# Which side chains suit a nanobody against a RelE/ParE family toxin?

This site poses a problem of mixed chemistry: greasy side chains lie among acidic and basic ones, across helices, strands and loops. A binder has to cover the nonpolar surface without stranding polar groups away from water. The target is a type II toxin-antitoxin system RelE/ParE family toxin from a Microbacteriaceae bacterium, and the binder is a 120-residue nanobody. All structures and binding effects here are evaluated in silico, with nothing measured.

Target sequence: MLDSPEWTLEWSLKADRQIRKLDKSVVQRVLRKLEWLKQNPNPRELLTELKDNWAGCYRLRIQEYRVILEILEGTHTLLVLEVGHRKDIYSDQ

Starting nanobody: QVQLVESGGGLVQAGGSLRLSCAASGSTSNINFKGWYRQAPGKQREVVATSIILFLFDYADSVKGRFTISRDNDKNTVDLQMNNLKPEDTADYYCRARLEEGVRNRYDYWGQGTQVTVSS

Co-folded model of the target and the binder:
Amino acid sequence: MLDSPEWTLEWSLKADRQIRKLDKSVVQRVLRKLEWLKQNPNPRELLTELKDNWAGCYRLRIQEYRVILEILEGTHTLLVLEVGHRKDIYSDQ
Amino acid sequence: QVQLVESGGGLVQAGGSLRLSCAASGSTSNINFKGWYRQAPGKQREVVATSIILFLFDYADSVKGRFTISRDNDKNTVDLQMNNLKPEDTADYYCRARLEEGVRNRYDYWGQGTQVTVSS
């Protein structure tokens, strides 16, 4: 690692429940992508910043699926807030 | 409010076992247990076991194969089974949980701790 240690992943209770409902193959793709993300010292560069109700959060895109994250700089943590199909994720306001 | 209470600590000889329990009380419908931590005298608090996803936990290398977390959703408790204890396991043990009241309302809670002493 050049400048910082690997990021820590944490999961919200809602994201935990959501990922349990996904097919195994989708779960594996999501977990692989998150592993790749946490190994990058600057994960913001790999994410899309969200607006409006999700201002201050970030999105990771995996085909038709989305992971919504918060970046907690103080604890070097990527907090997974939600995971699911793109049409399900954006229905929560 | 949520309160976390650890129990099960005590004095045990090396090679012995203890089972710690962390119970949550209060307004607990959305409690997300995050794991167990410990702090030995003169050292910083360290991770013993923390959640990865679902009910999967990642254990510190020093305790792998000896410590096991289990959860009882009905009793709203998380237990730590500690086997083959060593003097270096001597520490105060703390439970951590997060109360999640919506997507972005989160409150971390720590228990008051339970003391484990392992004599040689």

Numbering runs sequentially along each chain and follows no antibody scheme. Every replacement is in the binder, and each step is made on and compared with the current lead, the best design so far.

## CDR2 and the helical face

Step 1 is p.Lys34Glu + p.Phe55Trp. In CDR1, Lys34 lies against target Glu10 and hydrogen-bonds to the backbone of target Trp11, while Phe55 in CDR2 rests on target Arg20. The modelled interface deteriorates sharply. No reliable pose emerges, so repulsion between the new glutamate and target Glu10 is only a plausible cause.

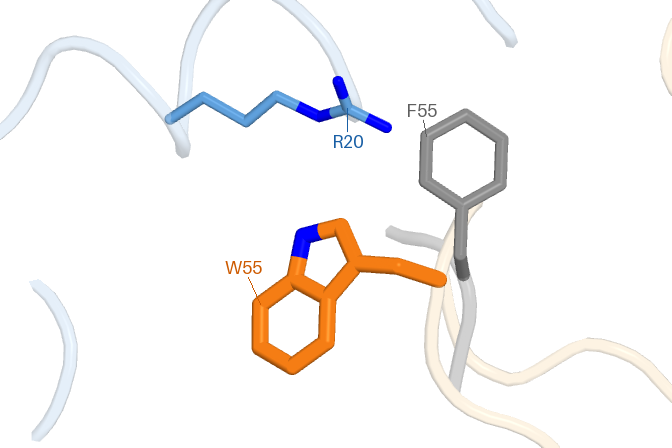
The p.Phe55Trp variant laid onto the earlier pose near target Arg20, with the old side chain gray, the new one orange and the target's residues blue. The close-ups each come from a single predicted structure, whose polar contacts are dashed; the description keeps to bonds found in a majority of the models.

Step 2, p.Ile53Asp + p.Leu54Ile, alters two CDR2 neighbours. Ile53 touches target Trp11 and Leu31, and Leu54 touches target Ile19 and Arg20. The predicted effect is negative, and the binder cannot be placed with confidence. Putting a carboxylate against nonpolar groups is probably costly, although the changed branching at 54 could also matter.

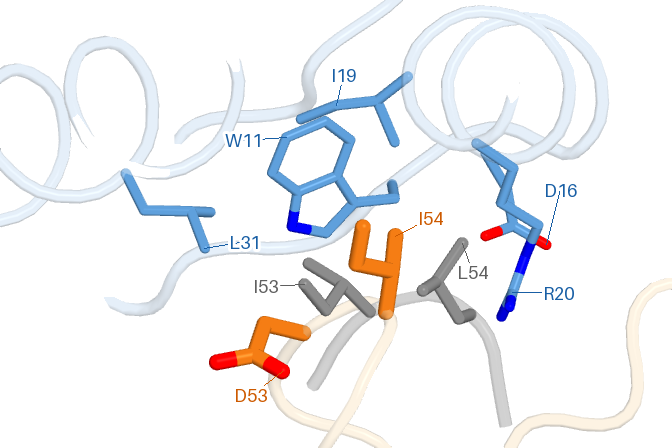
Here p.Ile53Asp + p.Leu54Ile appears with target Trp11, Asp16, Ile19, Arg20 and Leu31.

Step 3 makes p.Leu54Phe + p.Arg106Tyr. Leu54 sits on target Ile19 and Arg20, while Arg106 in CDR3 forms a salt bridge with target Glu70 and touches Leu79. The pair is predicted to improve binding and is carried forward.

Phe54 now lies against target Asp16 and Arg20, with a backbone hydrogen bond to Asp16, and Tyr106 covers the target's strand residues Leu79 and Leu81. Nearby, binder Phe55 reaches target Val27. The rings may cover enough nonpolar surface to repay the lost salt bridge, but neither can be credited alone.

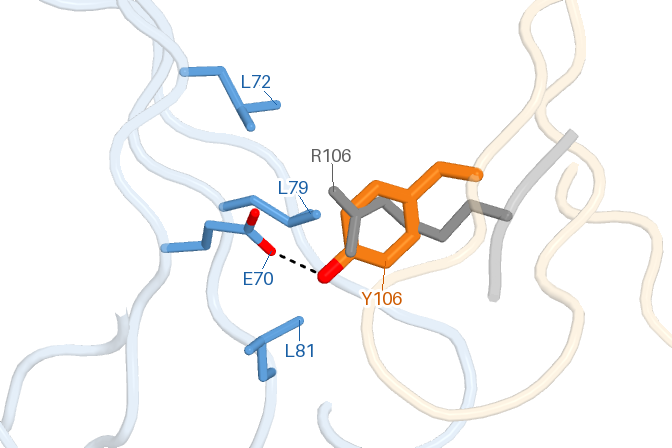
The p.Arg106Tyr replacement beside target Glu70, Leu72, Leu79 and Leu81.

Step 4 is p.Ile31Met + p.Phe55Asp. Binder Ile31 only grazes target Leu13, and Phe55 leans on target Val27. The modelled interface improves, and this becomes the current lead.

Met31 remains peripheral, whereas Asp55 forms a salt bridge with target Arg20. Phe54 gives up its backbone hydrogen bond but gains target Ile19 and Val27. A likely reading is a division of labour, with the ring at 54 covering the greasy part of the helical face and the acid at 55 answering its charge. A contribution from Met31 cannot be excluded.

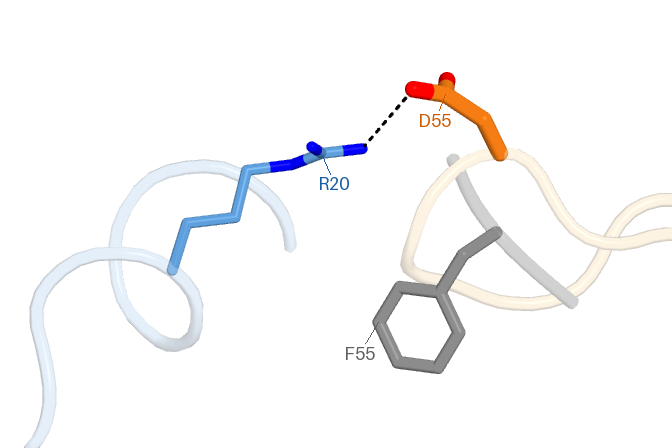
The p.Phe55Asp replacement beside target Arg20, with the old binder laid onto the new pose.

## CDR3 contacts and their partners in the other loops

Step 5, p.Arg96Lys + p.Arg104Tyr, changes two CDR3 arginines. Arg96 pairs with target Glu10. Arg104 hydrogen-bonds to the target's loop backbone at Asn53 and Ala55 and lies against its Trp54 and Cys57. The predicted effect is strongly negative, with no dependable pose. Arginine can donate several hydrogen bonds from one flat group, an arrangement that presumably neither substitute reproduces.

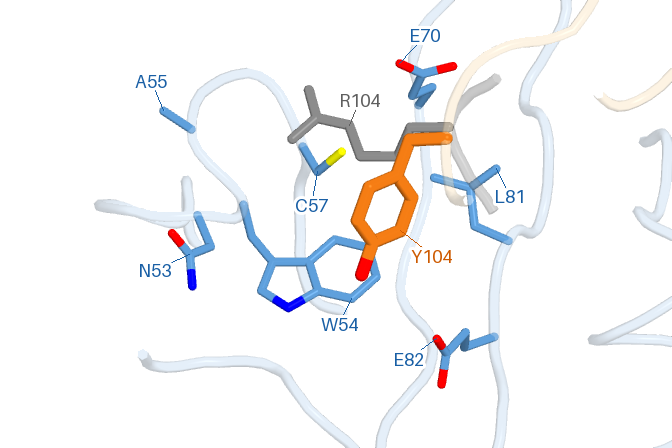
The p.Arg104Tyr variant laid onto the earlier pose, near target Asn53, Trp54, Ala55 and Cys57.

Step 6 tries p.Phe54Trp + p.Tyr106Leu. Phe54 covers target Ile19, Arg20 and Val27. In the current lead, Tyr106 touches target Glu70 and Leu79 and hydrogen-bonds to the former. This combination is expected to reduce affinity. The new tryptophan keeps all three partners, but Leu106 retains only target Leu79. Losing the Glu70 interaction is the more visible suspect, though the larger ring may also fit less well.

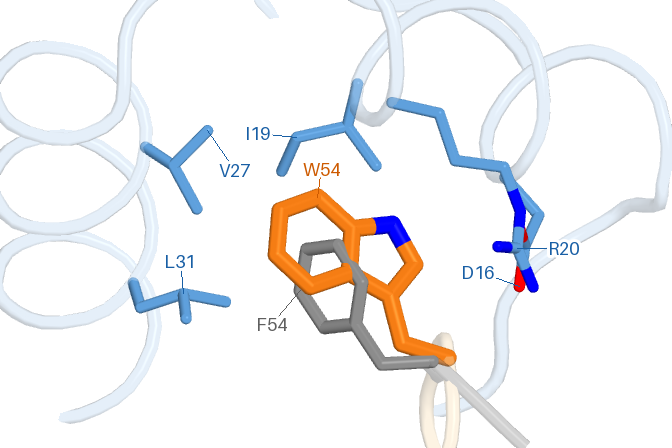
The p.Phe54Trp replacement among target Asp16, Ile19, Arg20, Val27 and Leu31.

Step 7 is p.Ile53Val + p.Val103Lys. Ile53 nestles among target Trp11, Ile19 and Leu31, and Val103 meets target Lys14, Trp54 and Leu81. The modelled interface deteriorates. Val53 reaches only target Trp11 and Asp16, Lys103 keeps only target Trp54, and binder Tyr106 loses its hydrogen bond. Thinner hydrophobic packing in both patches is a reasonable explanation.

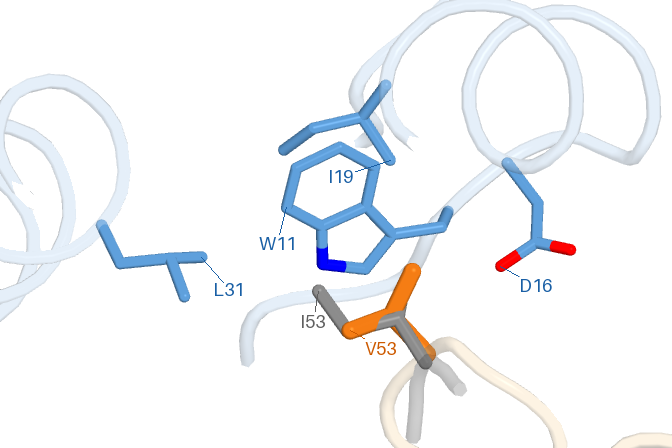
A view of p.Ile53Val with target Trp11, Asp16, Ile19 and Leu31.

Step 8 makes p.Asn32Asp + p.Arg104His. Asn32 in CDR1 hydrogen-bonds to the backbone of target Trp11 and touches Leu13, while Arg104 holds the target's backbone at Asn53 and Ala55. These replacements are expected to hurt. Asp32 keeps only the Leu13 contact, and His104 bonds to target Ala55 and touches Gly56 but misses Asn53. Aspartate lacks the amide donor and histidine lacks arginine's reach, which may explain both lost bonds.

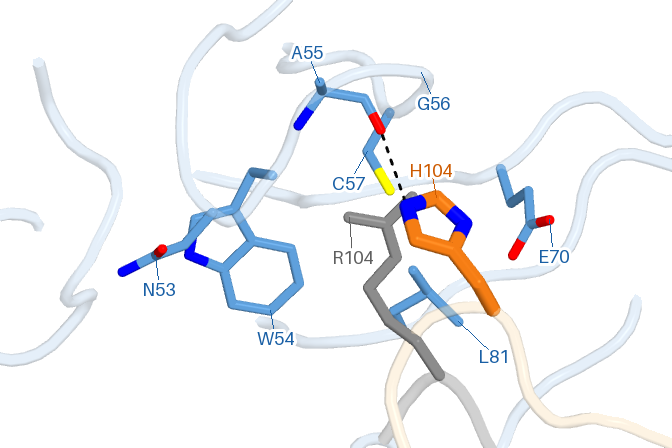
The p.Arg104His replacement beside the target loop from Asn53 to Cys57.

## Around target Arg20

Step 9 is p.Phe54Arg + p.Asp55Phe, replacing the ring on target Ile19, Arg20 and Val27 and the acid paired with Arg20. It is predicted to impair binding severely. There is no trustworthy pose to inspect, but adding a positive charge beside the target's arginine while removing its counter-charge is probably unfavorable.

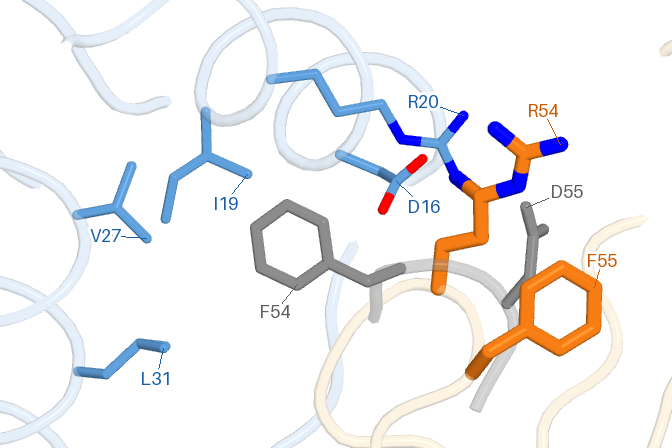
Here p.Phe54Arg + p.Asp55Phe is drawn with target Asp16, Ile19, Arg20, Val27 and Leu31.

Step 10 combines p.Asp55Trp + p.Arg104Tyr. Asp55 supplies the salt bridge to target Arg20, and Arg104 the backbone bonds to target Asn53 and Ala55. The modelled interface deteriorates greatly. Trp55 finds no lasting partner. Tyr104 lies against target Trp54, Cys57 and Leu81 and hydrogen-bonds to Glu82, but makes neither backbone bond. Apparently these new contacts cannot repay the polar interactions lost at the two positions.

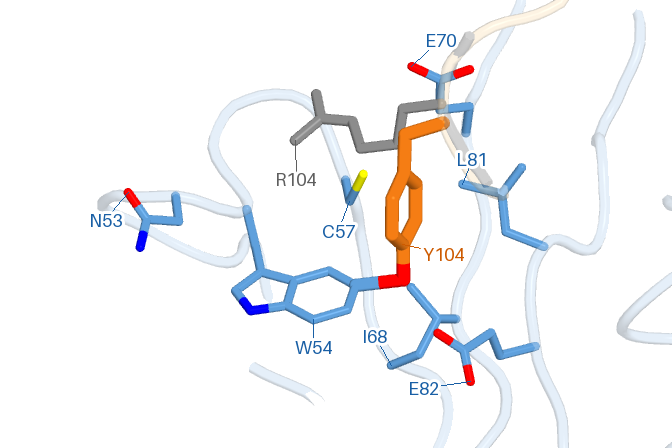
The p.Arg104Tyr replacement with nearby target residues, including Trp54, Cys57, Leu81 and Glu82.

Step 11, p.Phe54Leu + p.Asp55Phe, restores the starting CDR2 in place of the residues that cover target Ile19, Arg20 and Val27 and pair with Arg20. The predicted effect is negative. Leu54 still touches target Ile19 and Arg20 but misses Val27, and Phe55 rests on Arg20 without a charge to offer. This supports the idea that the ring and acid together suit this surface.

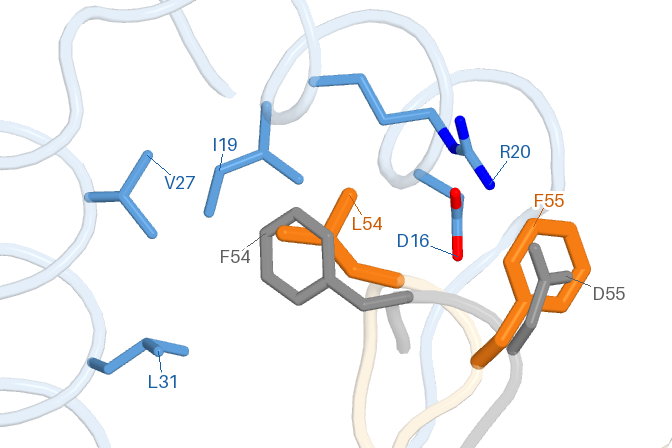
A view of p.Phe54Leu + p.Asp55Phe against target Asp16, Ile19, Arg20, Val27 and Leu31.

## Around target Trp11 and Leu13

Step 12 is p.Ile53Asn + p.Glu100His. Ile53 contacts target Trp11, Ile19 and Leu31. Glu100 in CDR3 lies against target Ser12 and Leu13 and hydrogen-bonds to the latter's backbone. The pair is expected to reduce affinity substantially, and the binding geometry becomes uncertain. An amide probably suits the greasy patch poorly, and histidine may be a weaker partner for that backbone than a carboxylate.

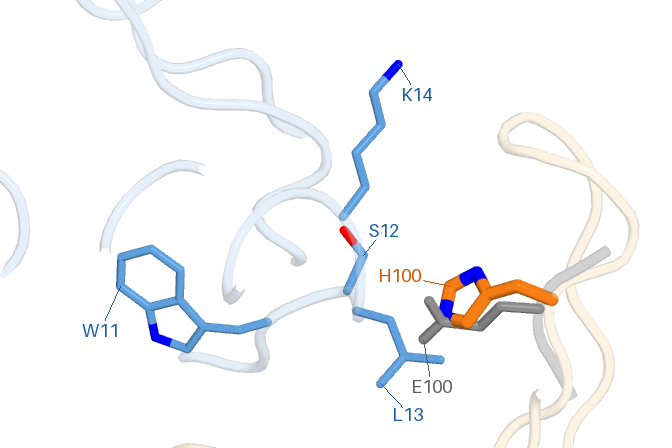
The p.Glu100His variant laid onto the earlier pose, beside target Trp11, Ser12, Leu13 and Lys14.

Step 13 makes p.Ser29Gly + p.Asn32Tyr in CDR1. Ser29 just brushes target Leu13, while Asn32 touches it and bonds to the backbone of target Trp11. The predicted effect is strongly negative. Gly29 has no steady partner, and Tyr32 preserves both of the asparagine's interactions. However, binder Lys34 loses its bond to target Trp11, and Val103 leaves target Lys14 and Leu81. The bulky ring may shift the binder, or glycine may loosen the loop.

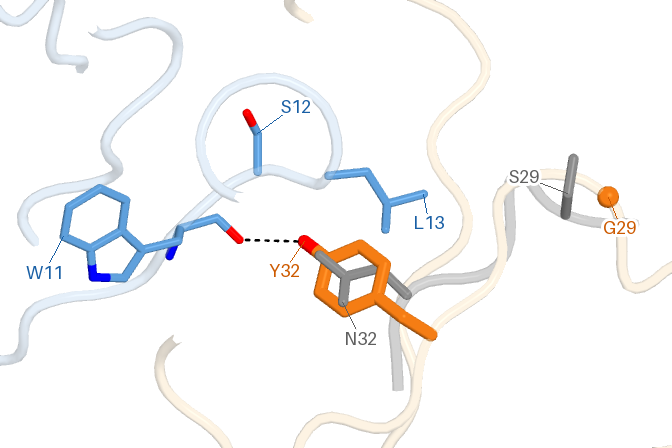
Here p.Ser29Gly + p.Asn32Tyr appears with target Trp11, Ser12 and Leu13.

Step 14 is p.Met31Leu + p.Tyr107Glu. Met31 hardly reaches target Leu13, and Tyr107 in CDR3 has no consistent contact with the target. The pair is expected to enhance affinity, and both replacements join the current lead. The new leucine is equally peripheral and Glu107 finds no steady partner either, so the contacts do not explain the gain.

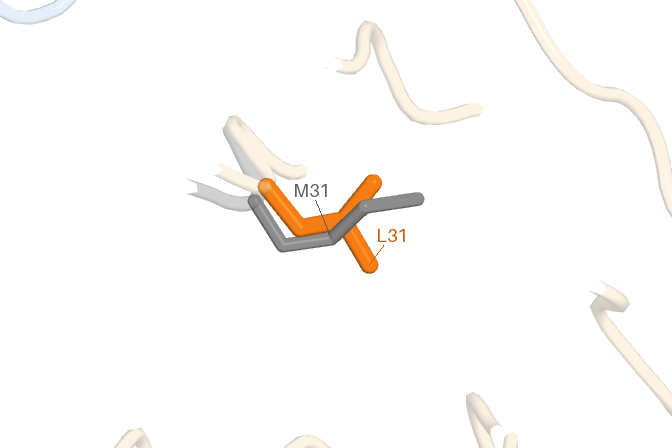
The binder's p.Met31Leu replacement, with no target residue close enough to draw.

Step 15 tries p.Ile53Val + p.Glu100Gln. Ile53 still sits among target Trp11, Ile19 and Leu31, and Glu100 still holds the backbone of target Leu13. The modelled interface deteriorates badly, leaving no convincing pose. Both replacements look conservative, yet one removes a carbon from the hydrophobic patch and the other neutralizes a hydrogen-bond acceptor. Val53 also appeared in step 7, but the different lead and companion prevent assigning the larger loss to Gln100.

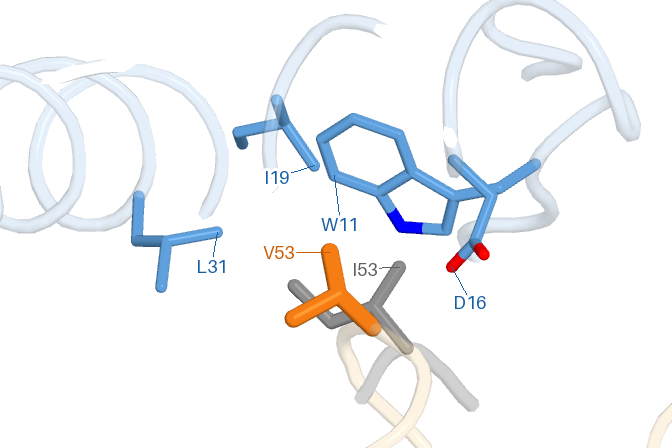
The p.Ile53Val replacement among target Trp11, Asp16, Ile19 and Leu31.

## Binder position 54 together with CDR3

Step 16 is p.Phe54Val + p.Arg104Phe. In the current lead, Phe54 touches target Arg20 and Val27, and Arg104 adds a salt bridge with target Glu70 to its loop contacts. This is expected to hurt considerably. Val54 makes backbone hydrogen bonds to target Asp16 and Arg20 but misses Val27, and Phe104 retains only target Cys57. Binder Ile53 also loses target Ile19 and Leu31, suggesting that both polar anchoring and packing suffer.

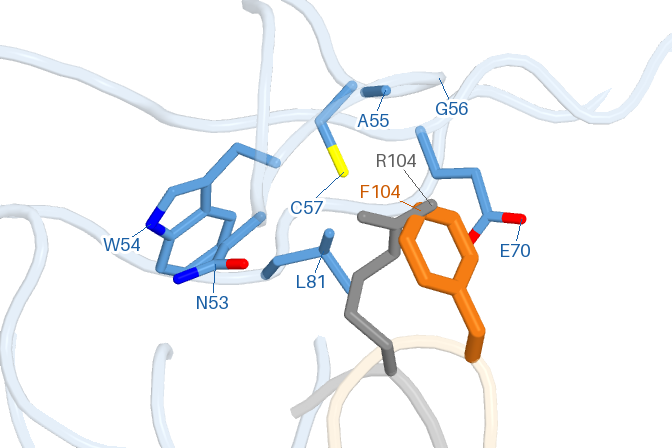
A view of p.Arg104Phe with target Asn53 to Cys57, Glu70 and Leu81.

Step 17 makes p.Phe54Arg + p.Tyr106Arg, replacing one ring on target Arg20 and Val27 and another on target Glu70 and Leu79. The pair is predicted to impair binding greatly. Arg106 recovers the original salt bridge with target Glu70, but Arg54 sits close to the like charge of target Arg20. Repulsion there is a likely contributor, consistent with step 9.

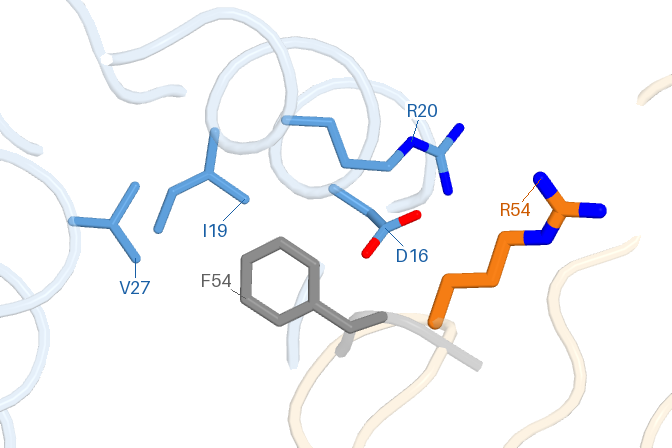
The p.Phe54Arg replacement beside target Asp16, Ile19, Arg20 and Val27.

Step 18 is p.Phe54Tyr + p.Arg96Lys. Phe54 spans target Arg20 and Val27, and Arg96 pairs with target Glu10. The predicted effect is large and negative. Lys96 keeps the salt bridge, while Tyr54 stays on target Arg20, gains a backbone bond to Asp16 and loses Val27. These modest changes hardly explain the size of the loss. The added hydroxyl may be awkward to accommodate, or lysine may pair with poorer geometry.

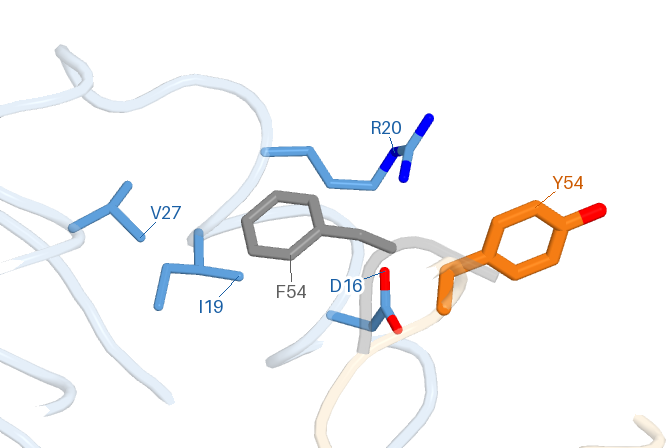
A view of p.Phe54Tyr with target Asp16, Ile19, Arg20 and Val27.

Step 19 combines p.Phe54Leu + p.Tyr106Phe. Phe54 rests on target Arg20 and Val27, while Tyr106 touches target Leu79 and hydrogen-bonds to Glu70. The modelled interface deteriorates. Leu54 falls short of target Val27, and Phe106 contacts target Ser12, Leu79 and Leu81 but has no hydroxyl for Glu70. Either loss could be responsible.

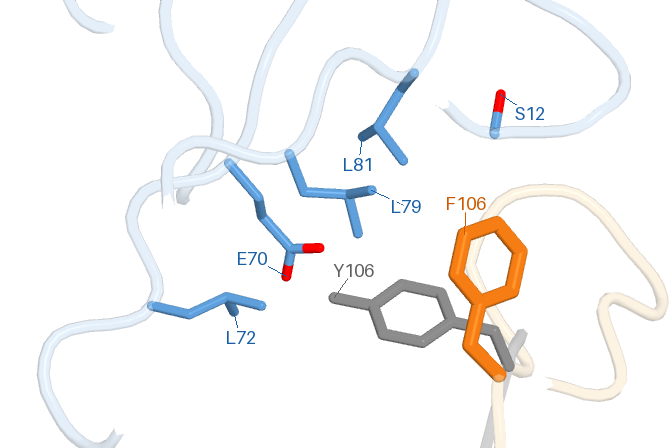
The p.Tyr106Phe replacement among target Ser12, Glu70, Leu72, Leu79 and Leu81.

## The whole interface

The best design comes from step 14 and carries p.Ile31Leu + p.Leu54Phe + p.Phe55Asp + p.Arg106Tyr + p.Tyr107Glu. Together, these are predicted to improve binding greatly over the start, and the interface is modelled with confidence.

Best design: QVQLVESGGGLVQAGGSLRLSCAASGSTSNLNFKGWYRQAPGKQREVVATSIIFDLFDYADSVKGRFTISRDNDKNTVDLQMNNLKPEDTADYYCRARLEEGVRNYEDYWGQGTQVTVSS

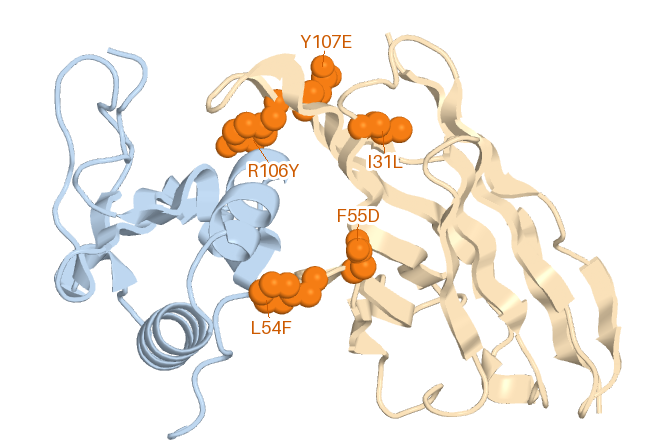
The whole complex, with the target pale blue, the binder pale orange and the side chains that differ from the start as orange spheres.

What does this target want? Replacements always came in pairs, so preferences at single positions are inferences. On the helical face, the predictions favor isoleucine at binder position 53 for target Trp11, Ile19 and Leu31, phenylalanine at 54 across target Arg20 and Val27, and an acid at 55 to pair with Arg20.

Along target Glu10 to Leu13, they favor keeping the binder's polar network: Asn32, Lys34 and Glu100 for backbone hydrogen bonds, and Arg96 and Arg98 for salt bridges. Elsewhere in CDR3, they favor a small hydrophobe at 103, arginine at 104 to reach the target's loop backbone, and tyrosine at 106 to combine packing on target Leu79 with a hydrogen bond to Glu70. Binder Leu31 and Glu107 are favored as a pair, for no evident structural reason.

The predictions argue against positive charge beside target Arg20, an acid beside target Glu10, shorter or polar side chains at binder position 53, and rings in place of the binder's Asn32, Asp55, Glu100 or Arg104.